# A helical minibinder against a cyanobacterial SH3 domain-containing protein

The target, an SH3 domain-containing protein from Cyanophyceae: MKLNGLRLALGTGLVMGLSMPAIAQMAEVPTPNRSGDYTTAIMQGNRGNYYNRRWLVVDPDPTYLNCRLSPNGVVRSRIAPGAILTAEFVRNEAIVFQNGAPWLRVRGTDALTFAQPGQTLGTCYVRANRQYIAPINEDAR

The starting design, a 65-residue minibinder: MEPSSEERRRFILQMRQIILDGGGDPDRARARLAERIRTDPELARFREWLERMFEEMLRFRRRAA

Modelled complex:
Amino acid sequence: MKLNGLRLALGTGLVMGLSMPAIAQMAEVPTPNRSGDYTTAIMQGNRGNYYNRRWLVVDPDPTYLNCRLSPNGVVRSRIAPGAILTAEFVRNEAIVFQNGAPWLRVRGTDALTFAQPGQTLGTCYVRANRQYIAPINEDAR
Amino acid sequence: MEPSSEERRRFILQMRQIILDGGGDPDRARARLAERIRTDPELARFREWLERMFEEMLRFRRRAA
Repeated sequence: MKLNGLRLALGTGLVMGLSMPAIAQMAEVPTPNRSGDYTTAIMQGNRGNYYNRRWLVVDPDPTYLNCRLSPNGVVRSRIAPGAILTAEFVRNEAIVFQNGAPWLRVRGTDALTFAQPGQTLGTCYVRANRQYIAPINEDAR
Repeated sequence: MEPSSEERRRFILQMRQIILDGGGDPDRARARLAERIRTDPELARFREWLERMFEEMLRFRRRAA
């Protein structure tokens, strides 16, 4: 079972630089841009697109993440850190732009956080920025 | 100390799993987090942040129940 030493991880000029240093880097998820924004929820693979449907809430403030009825709109739900959001894709995309800022369209979550008793989670929007959310690699388990 | 966004992703996933494995028992979940912090130097660097975030995650789970 211990055969690995041959990874060619000599590392020295792995000039390819393409994520070979770590196995986890072979599992592809959308990458945020320089502002930390996620501009798409789709990754292109060898045989077509992967739809990243599951997103983790990683808000650095321990309060909650607002999920709004429309981008920049009224808060519909407040979502706990550690919740997994299910993205809703319309016309092959779950990211919607409002005034140049991307928002993830969310259909549901595995955690229940309600601003008011009895309110159910419906479609709502969260800022699609790495300060608040991160895509989950479905293939990693 | 505050973790980076990539560190937050990894730590929150670990804490989420600890809470789920605790089966709704917050004391069991807390004990497991404390053990992970004691045995993992990367987590130990962020103990205060981890404990604060973990308590918020536990609080939300209770309210949802």

The site spans target strands and loops. Binder helix 1 lays I12 and L13 on a nonpolar patch around target L56 and V58, with binder S5 beside target R130 and binder R16 paired with target D110. Helix 3 covers the target loop residues P62, Y64, A80 and P81.

All structures and binding outcomes here come from computation, not experiment. Each variant is made from the running best, initially the starting design, and compared with it.

## The helix 1 face

The first variant changes S to F at position 5, R to V at position 16 and W to I at position 49. Predicted binding deteriorates sharply, and no reliable pose emerges. Valine cannot reproduce the salt bridge from binder R16 to target D110, a plausible cause, though the other mutations may contribute.

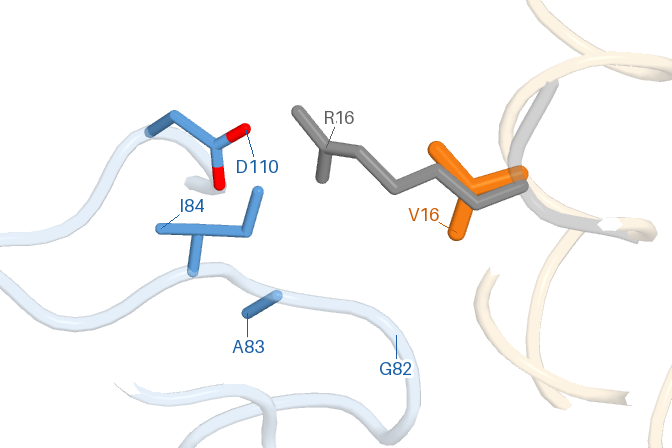
R to V at position 16, overlaid on the earlier pose, with the old side chain gray, the new one orange and target G82, I84 and D110 blue. These views use one predicted model apiece and draw its polar contacts as dashes; the text counts only contacts that most of the models share.

Changing I to N at position 12 and E to R at position 56 makes for a worse binder in the model. Isoleucine rests on target L56 and V58, which the polar asparagine only grazes. Binder R56 gains a salt bridge to target D59, but the pose shifts and helix 1 loses contacts with target V58, P60 and R130. The new charge pair apparently cannot repay the lost packing.

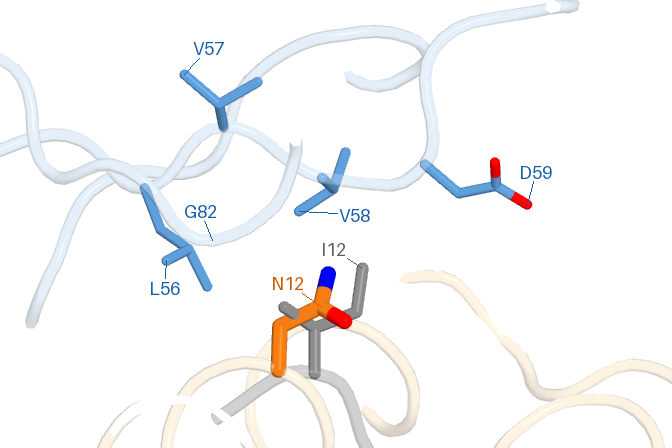
I to N at position 12, beside target L56, V58 and D59.

Modeling suggests that, with R to L at position 9, Q to A at position 14 and R to Y at position 61, the binder gains affinity. Leucine keeps the contact with target A134, binder position 14 stays off the interface, and tyrosine adds packing against target F114. Both target residues are nonpolar and may prefer these partners to arginine. All three mutations are carried forward.

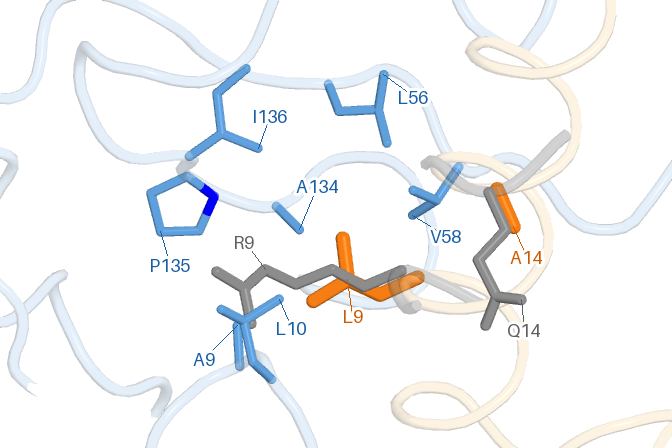
R to L at position 9 and Q to A at position 14, with target L56, V58 and A134.

## The charged flanks and the Y64 loop

Predicted binding improves greatly after S to D at position 5, E to T at position 56 and F to A at position 60. Aspartate turns simple contact with target R130 into a salt bridge. Threonine lies against target Y64 and P81, where glutamate met P62, and alanine gives up target A80 while keeping Y64 and F114. The charge pair may help, as may a closer seating of helix 3 on smaller side chains. This variant becomes the running best.

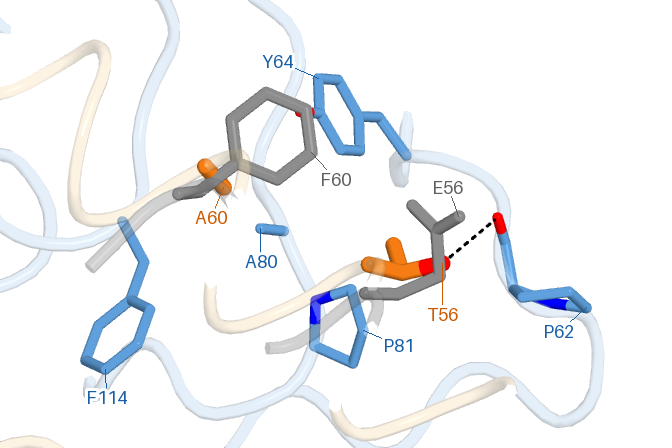
F to A at position 60 and E to T at position 56, with target Y64, P81 and F114.

Combining R to Q at position 16, Q to D at position 17 and T to F at position 56 makes for a far worse predicted binder. Glutamine keeps the hydrogen bond to the target G82 backbone but loses the D110 salt bridge and the packing against I84 and F114. Binder D17 makes no lasting contact. Phenylalanine touches more of the target loop, so the loss of arginine seems the likelier cause, although bulk at position 56 may also cost something.

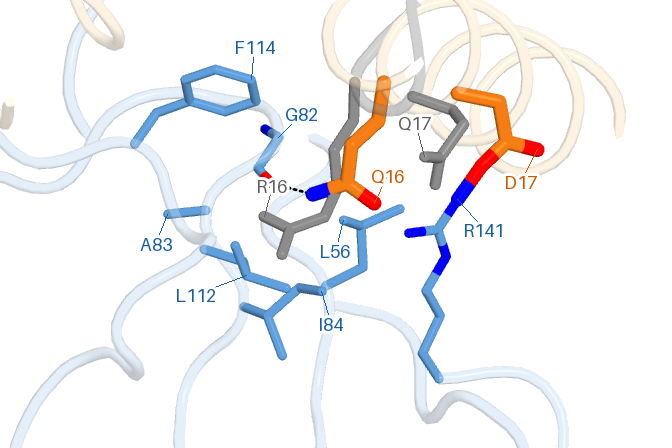
R to Q at position 16 and Q to D at position 17, with target G82, I84 and F114.

With R to K at position 8 and L to F at position 43, the modeled binder gains affinity. Lysine gives up arginine's hydrogen bonds to the target backbone at V58 and Q131, and neither new residue steadily touches the target. Elsewhere, the backbone of binder T56 gains a hydrogen bond to target Y64, while binder L9 leaves target A134. These contacts do not readily explain the gain. Both mutations join the running best.

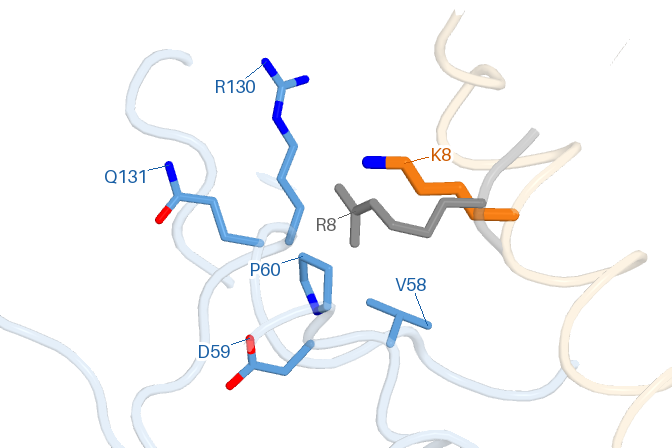
R to K at position 8, near target V58, P60 and Q131.

Computed binding deteriorates steeply after D to S at position 5, R to N at position 59 and A to S at position 60. The salt bridge to target R130 disappears, as does the hydrogen bond from binder R59 to the target P62 backbone. Binder S60 only brushes target Y64 and F114, where alanine was well seated. Any of these losses could matter, and a new salt bridge from binder K8 to target D59 does not make up for them.

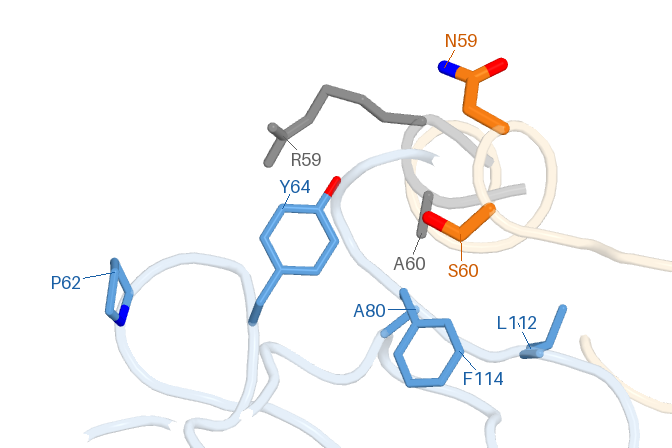
A to S at position 60 and R to N at position 59, with target P62, Y64 and F114.

## The nonpolar surfaces at L56 and P81

Changing L to V at position 9 and A to S at position 29 makes for an essentially unchanged binder in the prediction, and the running best stays. Valine meets target L56 as leucine does, and binder position 29 is off the interface. Binder T56 loses its hold on target Y64, and binder A60 its packing against target F114, suggesting that these contacts have some slack.

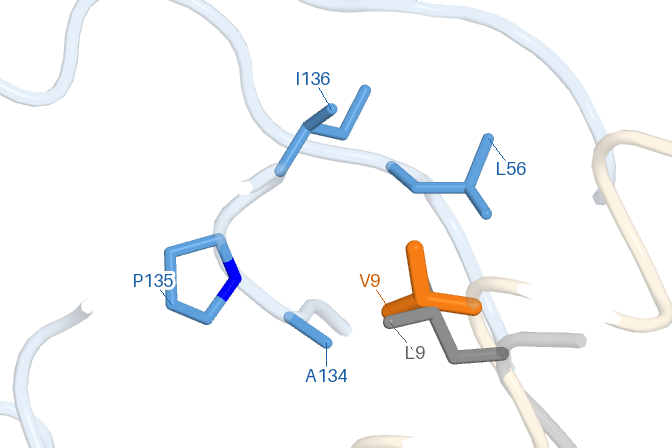
L to V at position 9, beside target L56 and A134.

Modeling suggests a large loss of affinity upon D to S at position 5, L to N at position 13 and M to I at position 57. The binder can no longer be placed with confidence. The original residues engage target R130, L56 and P81 respectively, so removing a charge, making a nonpolar contact polar and branching a flexible side chain may undermine both helices at once.

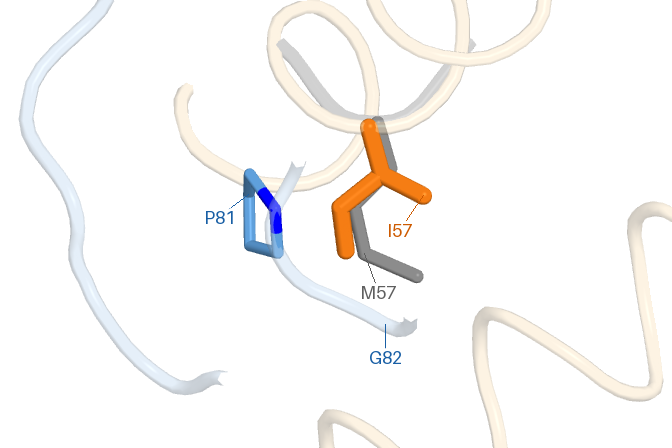
M to I at position 57, overlaid on the earlier pose, with target P81 and G82.

Predicted binding remains comparable after I to T at position 12, L to F at position 20 and G to L at position 22. Threonine keeps target L56 but lets go of V58, which binder K8 now touches. The other two positions make no lasting contact. Threonine's branched shape and methyl group may preserve packing that asparagine could not. None of these mutations is kept.

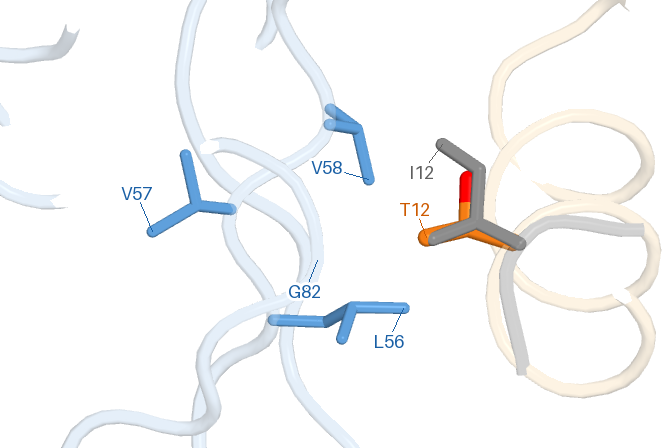
I to T at position 12, beside target L56 and V58.

## Helix 3 along the loops

Together, L to I at position 9, A to L at position 60 and A to V at position 64 make for a much worse modeled binder. Isoleucine keeps target L56 and adds A134, while valine stays clear of the target. Binder L60 still touches target Y64 but not F114, and the backbone hydrogen bonds from binder positions 56 and 60 to Y64 both vanish. The larger side chain may hold the helix away from the tyrosine.

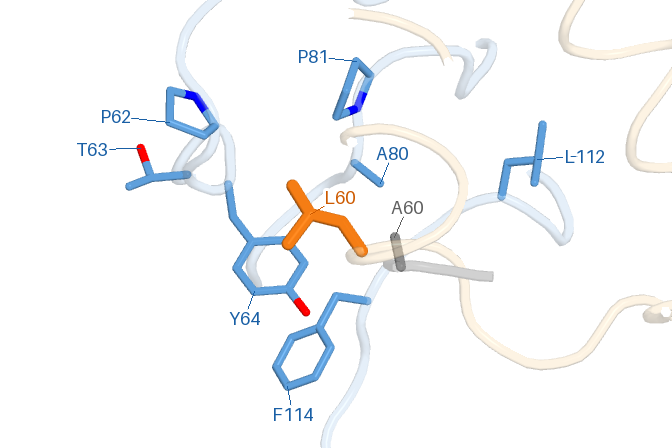
A to L at position 60, among target Y64, A80 and F114.

The binder is predicted to lose affinity upon A to D at position 60 and R to F at position 63. Aspartate touches and hydrogen-bonds to target Y64, but the binder's backbone bonds to that residue are lost and the pose shifts. Phenylalanine merely skims target A111, F114 and P117. A carboxylate probably sits poorly in these largely nonpolar surroundings.

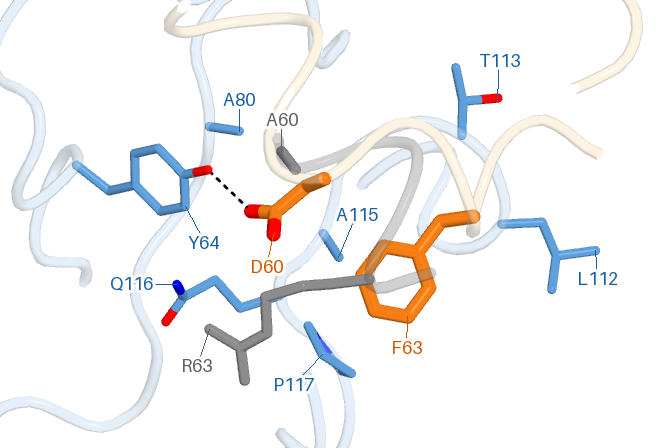
A to D at position 60 and R to F at position 63, with target Y64, L112 and P117.

Modeled binding deteriorates severely after M to D at position 57, R to K at position 59 and Y to F at position 61, leaving no dependable pose. Methionine covers the ring of target P81, where burying aspartate's charge should be costly. The other mutations are milder, although lysine may not sustain arginine's hydrogen bond to the target P62 backbone.

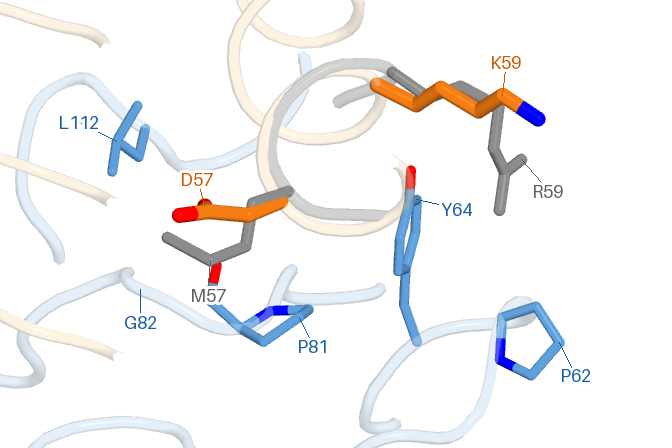
M to D at position 57 and R to K at position 59, overlaid on the earlier pose, with target P62 and P81.

## Across the strands and loops

Changing I to T at position 12, E to R at position 51 and R to K at position 62 makes for a far worse predicted binder, with no trustworthy pose. Of the original residues, only binder I12 steadily touches the target, at L56 and V58. Since the same threonine was tolerated earlier, the contacts do not explain this result; its effect may depend on the accompanying mutations.

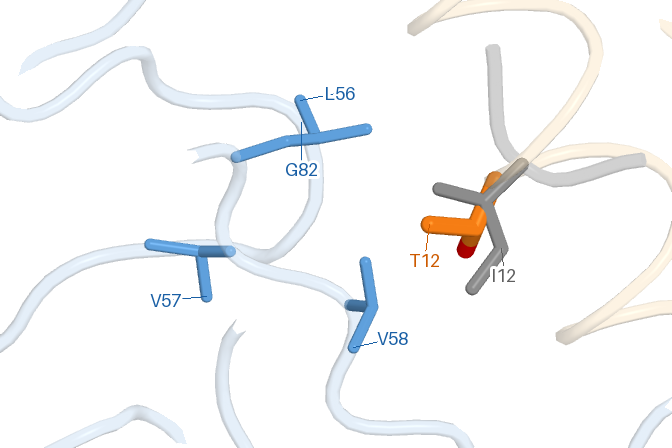
I to T at position 12, with target L56, V58 and G82.

Modeling suggests that the binder loses much of its affinity upon L to Y at position 13, R to F at position 16 and L to R at position 20. No convincing complex forms. Phenylalanine cannot pair with target D110, and tyrosine may crowd target L56 where leucine fits. Binder L20 has no regular contact to lose.

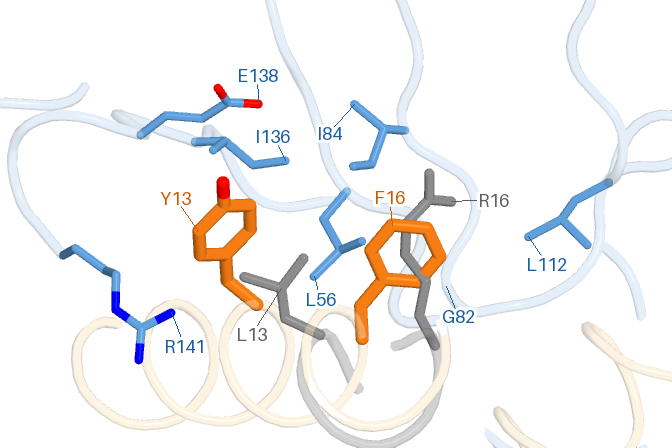
R to F at position 16 and L to Y at position 13, overlaid on the earlier pose, with target L56, G82 and I84.

Computed binding deteriorates after D to Y at position 5, T to F at position 56 and R to W at position 59. Tyrosine trades the salt bridge with target R130 for packing and a hydrogen bond to its backbone. Phenylalanine and tryptophan spread over the target loops but forfeit hydrogen bonds to Y64 and P62, and binder L9 slides off target L56. Broader aromatic contact seems a poor exchange for these polar interactions.

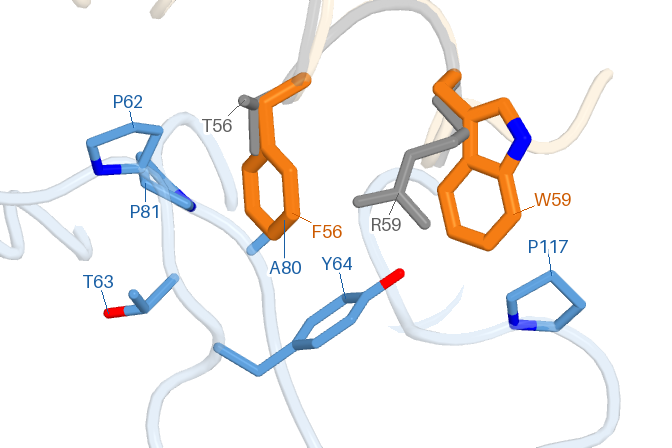
T to F at position 56 and R to W at position 59, with the old binder overlaid on the new pose beside target P62, Y64 and P117.

Combining R to Y at position 16, R to P at position 59 and A to I at position 60 makes for a far worse binder in the model, and its placement is uncertain. Tyrosine removes the charge that meets target D110. Proline cannot donate arginine's hydrogen bond to target P62 and may distort helix 3, while isoleucine adds bulk against target Y64. Their effects cannot be separated.

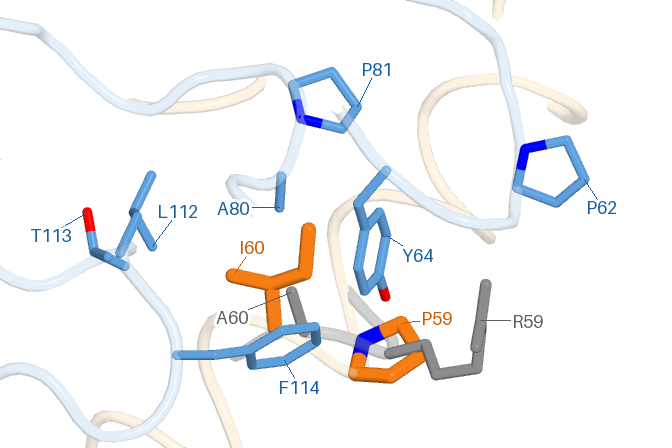
A to I at position 60 and R to P at position 59, overlaid on the earlier pose, with target P62, Y64 and F114.

## The whole interface

The best design overall carries D5, K8, L9, A14, F43, T56, A60 and Y61. It has a confidently modeled interface and is predicted to bind far better than the start.

Its sequence: MEPSDEEKLRFILAMRQIILDGGGDPDRARARLAERIRTDPEFARFREWLERMFETMLRAYRRAA

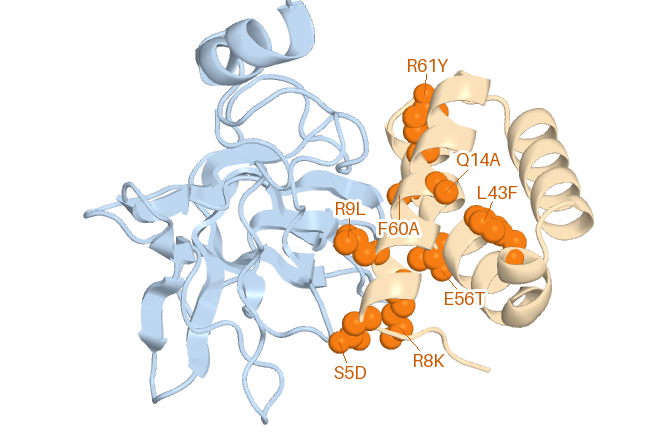
The final complex, with the target pale blue, the binder pale orange and side chains that differ from the start as orange spheres.

Because mutations always come in groups, preferences at single positions are inferences. On helix 1, the predictions favor a nonpolar center between two salt bridges: aspartate at position 5 for target R130, and arginine at position 16 for target D110, which also reaches target G82 and I84. Between them, aliphatic side chains at binder positions 9, 12 and 13 cover target L56 and V58. Valine is tolerated at position 9, whereas threonine at position 12 is unreliable.

On helix 3, they favor methionines at positions 53 and 57 against target P81, a compact threonine at position 56, arginine at position 59 for the target P62 backbone, and a small nonpolar alanine at position 60 against target Y64 and F114. They argue against removing either salt bridge, placing asparagine or aspartate in the nonpolar contacts at positions 12, 13 and 57, and adding bulk at position 56 or either bulk or polarity at position 60.